Scientist: The target is a bacterial nuclear transport factor 2 family protein: MSLTTERALRAYATMMNTLDASSLEPLLADDFHYASQWVLAEIESKSAYLEYTLPKLDAIRQSGAAAWAEMGWLDREFPGPCVVIAQGDKDNLLAVVLAKVEDGKIKRLDLCGAPSPHSARRTGEYPGRNDHQRSAGRRP

The starting minibinder is: MDVKYPVVNPLGIKDGERRRKVEFYDKNDKLLKEIIILVKKVDGKVQIRPEDEKDAKDPDIQKEVKKLTENVNLLLQ

Predicted starting complex, target first:
């Protein structure tokens, strides 16, 4: 069992880029914690998180809003891998996602405004998206 | 005001609300306006308001804050 923080974050980014939780769901600990620094509240179980996040993914899909989840790296306060969240334009950065892995499962995810997404080194990798090979025009 | 994107930076927490600096940029990456916002959650929904009353009454700022609020409630909770 060698789930790394980077792999955990890649699974999360895949979920956000595909709007499909199947990449992430089996990796969540039963007592998984989710927190967003925008709202101060926490969700304290896998089941509660899925009840919350599955309708959210449907809402994003129905809205037509482009959500971009990019693999990134932080060098300072929380050094290591992260996901950078953007909306619409890939450079419209909104948040950073951090993960903690414990016992081969994702123990927590934090959606952060601090550290700022503008402080992350961006890799250009968007897990679960496949348009980098053949685009004659711009992605949406 | 022709805003293409905001840049949002943390400023801390005051009285249970998050303070954020928002810089609005046009399509040429020129800064159009900078404001401070306050963010709180009420009944499961994120509410965002400008800290400065002049900004809160500005129709262009109201429009951009409404868009940001929708983004946060959709993606960032």
């Amino acid at each position: 069992m060698s789930l790394t923080t980077e792999r955990a974050l890649r699974a999360y980014a895949t979920m956000m880029n595909t709007l499909d939780a199947s990449s992430l769901e089996p990796l969540l600990a039963d007592d998984f914690h989710y927190a967003s620094q925008w709202v101060l509240a926490e969700i304290e179980s896998k089941s509660a998180y899925l009840e919350y996040t599955l309708p959210k993914l449907d809402a994003i899909r129905q809205s037509g809003a482009a959500a971009w989840a990019e693999m990134g790296w932080l060098d300072r306060e929380f050094p290591g891998p992260c996901v950078v969240i953007a909306q619409g334009d890939k450079d419209n950065l909104l948040a950073v996602v951090l993960a903690k892995v414990e016992d081969g499962k994702i123990k927590r995810l934090d959606l952060c405004g601090a550290p700022s997404p503008h402080s992350a080194r961006r890799t250009g990798e968007y897990p679960g998206r496949n348009d980098h090979q053949r685009s004659a025009g711009r992605r949406p | 005001m022709d805003v293409k994107y905001p840049v949002v930076n943390p400023l801390g927490i005051k009285d249970g609300e998050r303070r954020r600096k928002v810089e609005f940029y046009d399509k040429n990456d020129k800064l159009l306006k900078e404001i401070i916002i306050l963010v709180k959650k009420v009944d499961g929904k994120v509410q965002i308001r400008p800290e400065d009353e002049k900004d809160a009454k500005d129709p262009d700022i109201q429009k951009e804050v409404k868009k940001l609020t929708e983004n946060v409630n959709l993606l960032l909770q």

All structures and binding changes here are computed predictions, not observations.

Binder P10 rests against target A114, and binder N71 hydrogen-bonds to target Q87. Would P to D at position 10 with N to W at position 71 make predicted binding worse or better?

Colleague: Neither, so the start remains the working design. D10 has no steady contact, while W71 lies against target Q87, N92 and L94. Losses and gains may cancel.

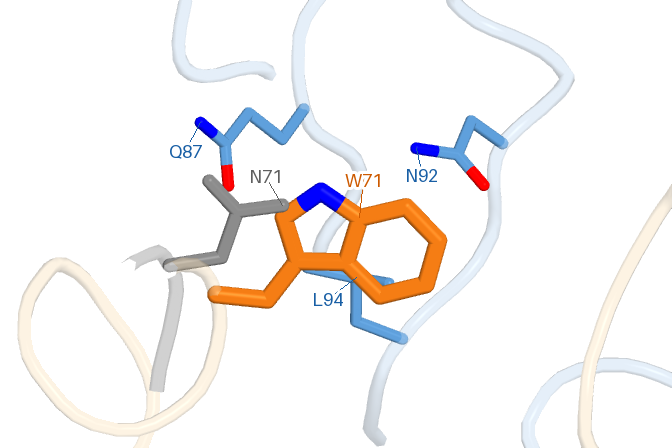
N to W at position 71, old side chain gray and new orange, with target Q87, N92 and L94 in blue. Each close-up shows one of several predicted models, with close polar atoms joined by dashes; only those that persist from model to model count as bonds in the text.

Scientist: Binder R20 leans on target W38. Would R to L at position 20 make the binder better?

Colleague: Probably, yes, by a large predicted margin, and this becomes the working design. L20 still meets W38, while binder P10 gains target Q37 and binder L75 gains target A67. Leucine likely suits the aromatic ring better here than flexible, charged arginine.

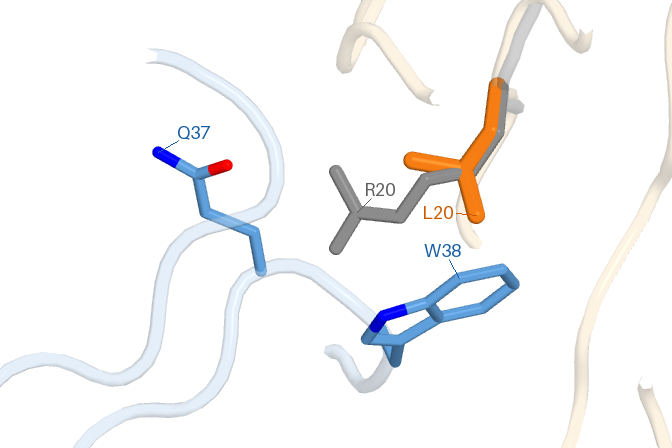
R to L at position 20, with target Q37 and W38.

Scientist: Binder G16 grazes target L40. Binder L76 nestles against target W38, L94 and L111, its backbone hydrogen-bonding to S36. With G to M at position 16 and L to E at position 76, does the modelled binder hold on as well?

Colleague: No, it is predicted to hold far less well. M16 adds little. E76 hydrogen-bonds to target Y34 and S36 and keeps W38, but loses both leucines, and binder L75 loses its packing. A charge probably fits this greasy pocket poorly.

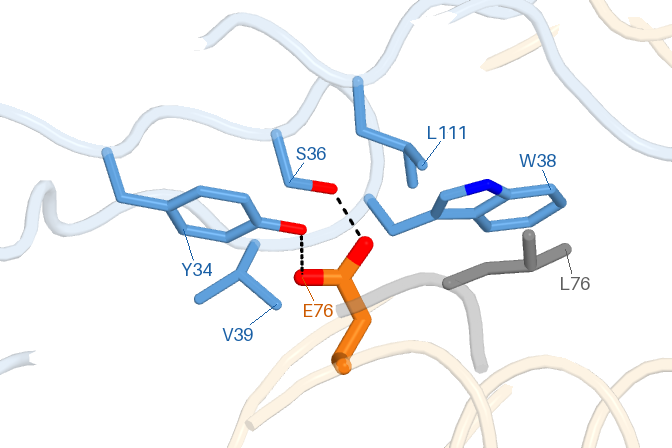
L to E at position 76, with target Y34, S36, W38 and L111.

Scientist: Binder L74 touches target I60. How would you classify L to V at position 74 with L to G at position 76, the pocket leucine?

Colleague: Affinity-reducing, in the prediction. V74 meets target Q87, and G76 keeps only the backbone bond. Binder L75 gains target I85 and L94, perhaps partly compensating for the missing side chain.

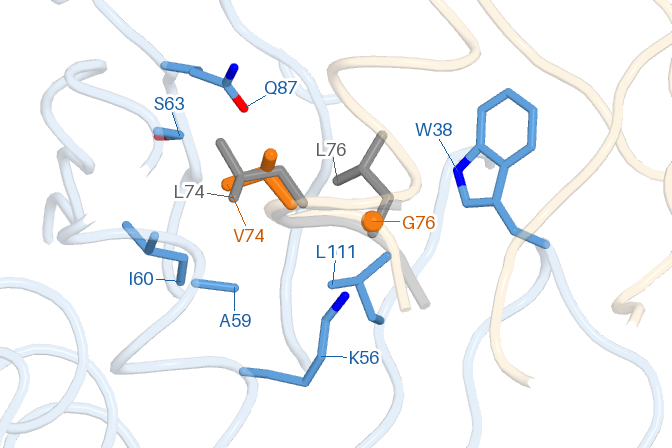
L to V at position 74 and L to G at position 76, with target W38, I60, Q87 and L111.

Scientist: Binder Q77 lies against target Y52, its backbone hydrogen-bonding to Y34 and Y52. Should I expect Q to N at position 77, plus L to I at position 74 beside target I60, to leave binding intact?

Colleague: Expect it to become far worse. I74 trades I60 for target S63, and N77's backbone bonds to target Y52 and K56, losing Y34. This end of the binder seems sensitive to shape.

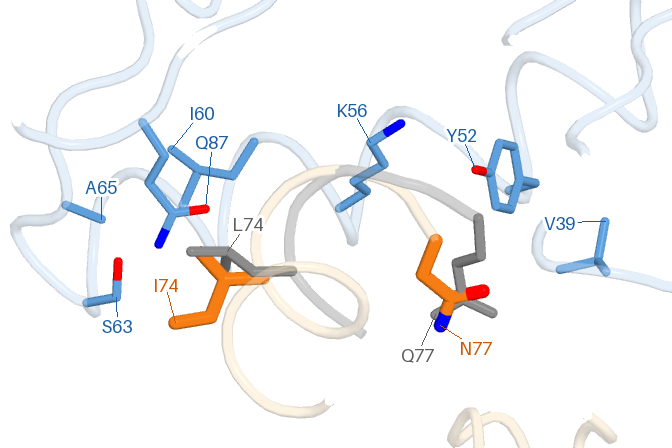
Q to N at position 77 and L to I at position 74, with target Y52, K56, I60 and S63.

Scientist: Binder L68 contacts target W38. Hypothetically, would L to F at position 68 bind worse or better?

Colleague: Far worse, as computed. F68 still contacts W38, while binder P10 gains target A114 and binder L75 loses target A67. The ring may crowd the helix, though the contacts hardly explain so large a drop.

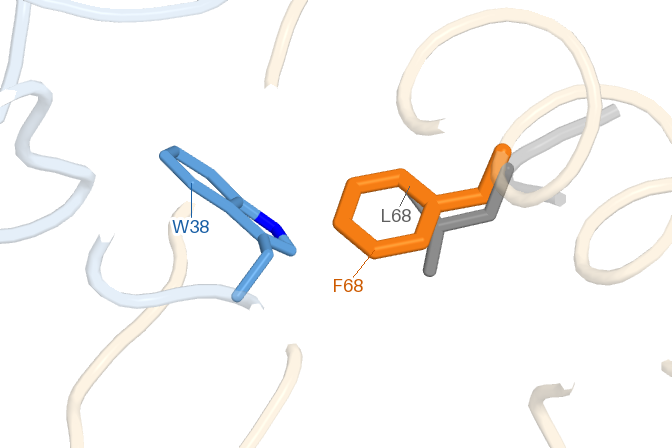
L to F at position 68, with target W38.

Scientist: Binder R18 hydrogen-bonds to target Q37's backbone and touches W38 and L40. Would R to L at position 18 help, together with Q to I at position 77, beside target Y34 and Y52?

Colleague: Probably not; it looks far worse. No reliable bound arrangement is predicted, so contacts cannot say which change is responsible.

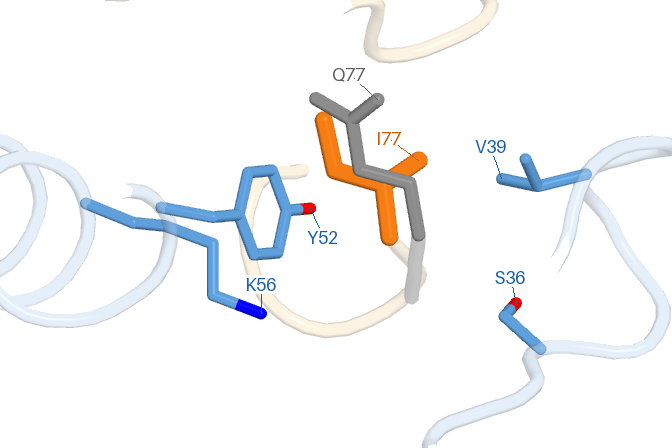
Q to I at position 77, with target S36, V39, Y52 and K56.

Scientist: Binder Y5 sits against target H118, and binder L74 against target I60. With Y to T at position 5 and L to V at position 74, is the predicted hold as good?

Colleague: No, the predicted hold is much weaker. V74 keeps I60, but T5 only brushes target N92, and binder Q77 stops packing against target Y52. Losing the aromatic contact with H118 may contribute.

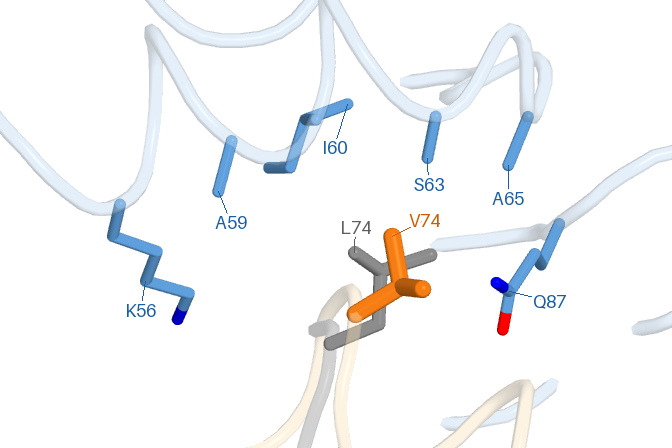
L to V at position 74, with target K56, A59 and I60.

Scientist: Binder V8 touches target W38, and binder N9 skims target A114. How would you classify V to L at position 8 with N to I at position 9?

Colleague: Predicted to be strongly affinity-reducing. L8 keeps W38, I9 has no steady partner, and binder L75 loses target A67. These small differences leave the cause unclear.

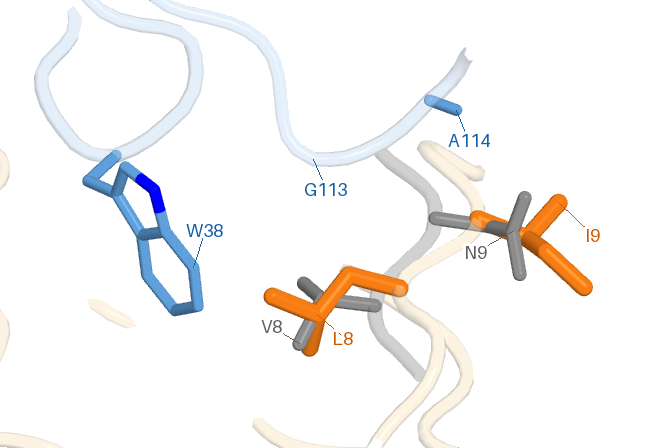
V to L at position 8 and N to I at position 9, with target W38, G113 and A114.

Scientist: Binder V72 also meets target W38. Should I expect V to W at position 72 to leave binding intact or alter it?

Colleague: Expect a large turn for the worse, with no dependable placement on the target. Tryptophan is probably too bulky for a spot that fits valine.

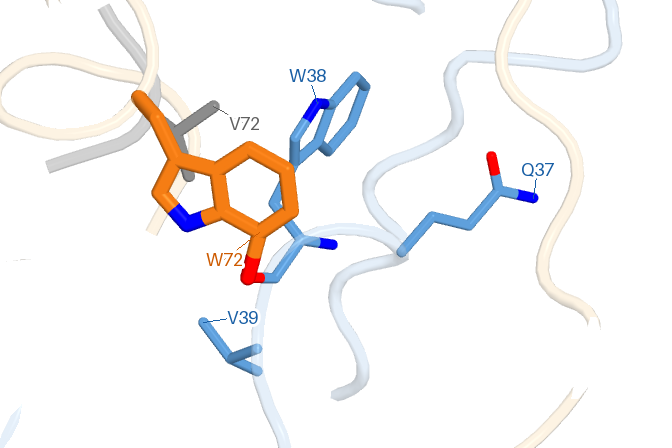
V to W at position 72, with target Q37, W38 and V39.

Scientist: Binder Y5 contacts target H118, and binder I48 contacts target W38. Would Y to I at position 5 with I to A at position 48 make modelled binding worse or better?

Colleague: Far worse in the model, and the binder shifts. I5 has no lasting contact and A48 meets target L40. Binder V8 and P10 make new contacts with target W38, but binder L20 and L68 leave it, suggesting a disrupted hydrophobic cluster.

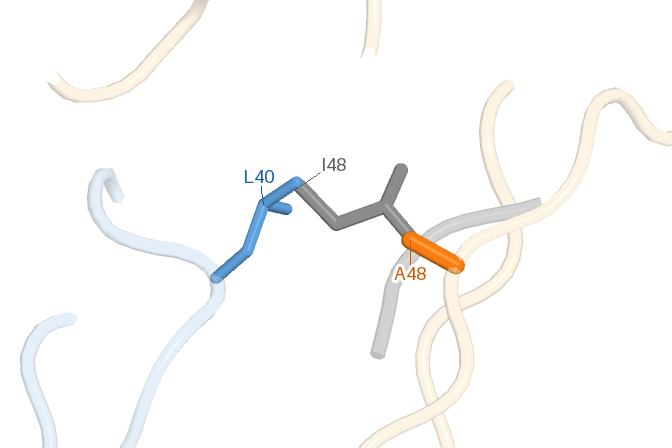
I to A at position 48, with target L40.

Scientist: Binder K4 has no steady target partner, and binder E17 grazes target L40. Would K to N at position 4 with E to S at position 17 improve the binder?

Colleague: Probably, yes; predicted binding improves, and both enter the working design. Neither new residue holds a target contact, and binder L68 loses target W38, so the contacts don't explain the gain.

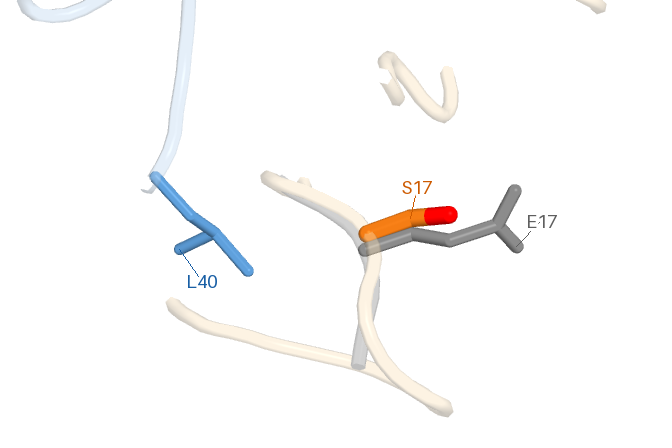
E to S at position 17, with target L40.

Scientist: Binder R18 now hydrogen-bonds to the backbones of target Q37 and V39 and leans on W38. With R to M at position 18, does the modelled binder hold on as well?

Colleague: Yes, about as well by prediction, and the working design keeps R18. M18 lies against target Q37 and W38, while binder L20 loses W38. Nonpolar contact can apparently stand in for those hydrogen bonds.

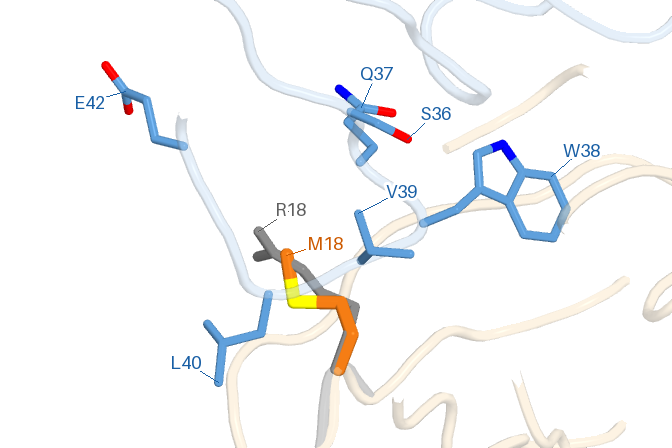
R to M at position 18, with target Q37, W38 and V39.

Scientist: Binder L75 touches target I60 and Q87; binder Q77 engages target Y34, V39 and Y52. How would you classify L to M at position 75 with Q to F at position 77?

Colleague: Strongly affinity-reducing, as predicted, despite added contacts elsewhere. M75 swaps I60 for target A67, and F77 keeps only Y52. Losing I60 or the backbone bond to Y34 could be the cost.

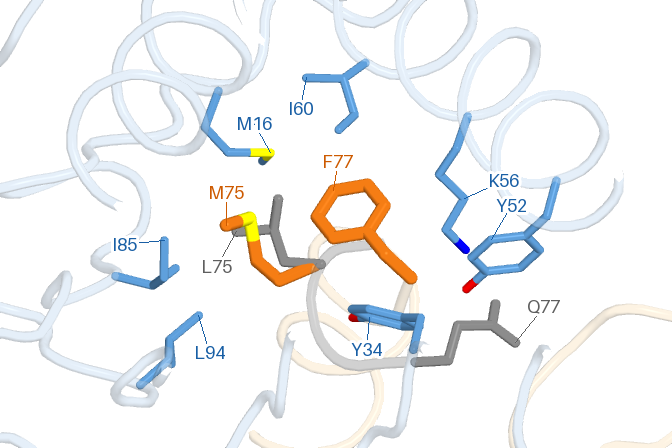
L to M at position 75 and Q to F at position 77, with target Y34, Y52 and I60.

Scientist: Binder L74 touches target I60, its backbone bonding to K56, and binder Y5 still meets target H118. Should I expect Y to Q at position 5 with L to Q at position 74 to leave binding intact?

Colleague: Expect much poorer binding, with no convincing complex. Polar glutamine may be a poor substitute at either packing site.

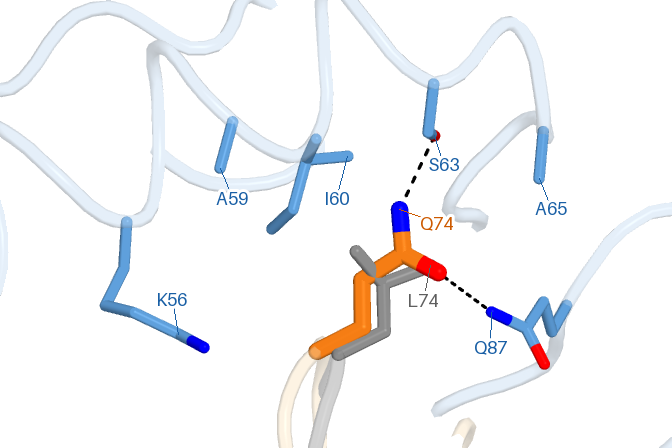
L to Q at position 74, with target K56, A59 and I60.

Scientist: Binder P10 rests on target Q37, and binder V72 on target W38. Hypothetically, would P to T at position 10 with V to Q at position 72 bind worse or better?

Colleague: Far worse, by prediction, and its placement is uncertain. Glutamine may spoil the fit against W38, or losing proline may loosen the strand.

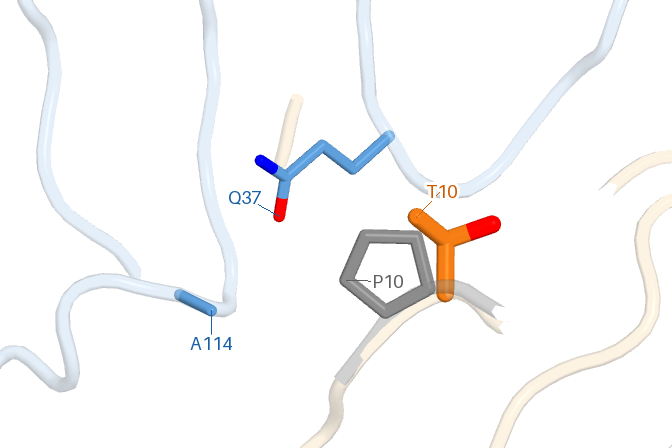
P to T at position 10, with target Q37 and A114.

Scientist: Binder I13 touches target L40, while binder S17 has no steady contact. Would I to K at position 13 with S to E at position 17 make the binder better?

Colleague: Probably, yes; this variant is predicted to bind better and becomes the working design. K13 keeps L40, the restored E17 brushes it, and binder R18 gains packing against target V39, though binder V8 loses a backbone bond to target A114. Lysine's carbon chain may preserve the contact while its charge stays in water.

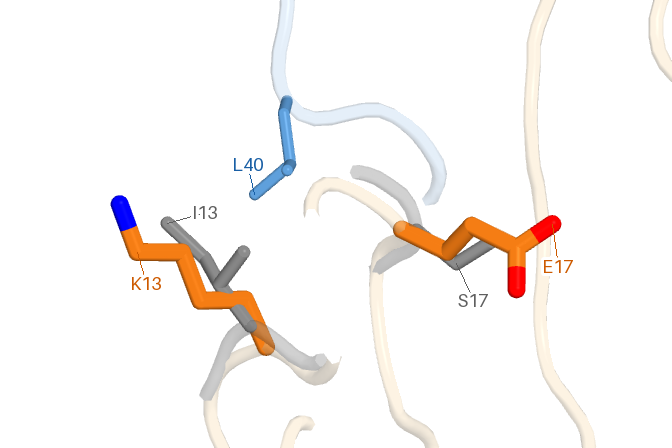
I to K at position 13 and S to E at position 17, with target L40.

Scientist: Binder V39 skims target W38 and V39, and binder V72 presses on W38. With V to A at position 39 and V to A at position 72, is the modelled hold as good?

Colleague: No, the modelled hold is far weaker. A39 still skims W38 and A72 still meets it, but contacts elsewhere rearrange, with binder L75 losing target A67. Alanine may be too small to support the fit.

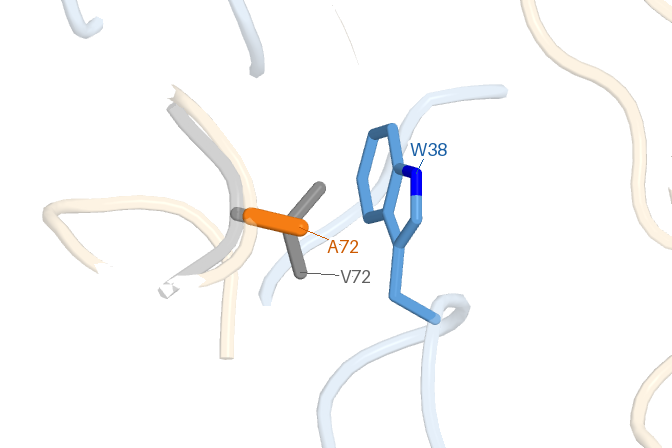
V to A at position 72, with target W38.

Scientist: Which design is best overall?

Colleague: The one with K to N at position 4, I to K at position 13 and R to L at position 20. It is predicted to bind far better than the start, with a confidently modelled interface: MDVNYPVVNPLGKKDGERRLKVEFYDKNDKLLKEIIILVKKVDGKVQIRPEDEKDAKDPDIQKEVKKLTENVNLLLQ

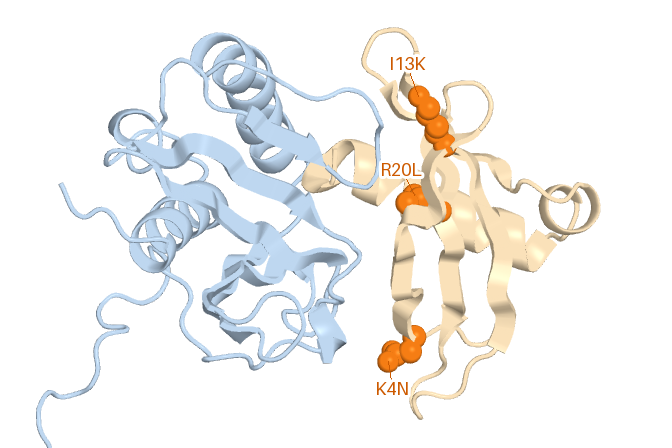
The final complex, target pale blue and binder pale orange, with side chains that differ from the start as orange spheres.

Scientist: What does this target want from a binder?

Colleague: The predictions favor closely fitted aliphatic side chains around target W38: binder V8, L20, L68 and V72. Leucine at 20 is the only gain traced to a single change, while phenylalanine at 68 and tryptophan at 72 each do great harm alone. Nearby, binder position 18 accepts arginine or methionine, and lysine at 13 can cover target L40.

They also favor keeping binder L74 and L75 against target I60, binder L76 among target W38, L94 and L111, binder Q77's backbone bonded to target Y34 and Y52, and binder Y5 against target H118. That evidence comes from paired changes, so each residue's share is uncertain. The predictions argue against aromatic bulk at 68 and 72, a charged or missing side chain at 76, and reshaping the binder's last four residues.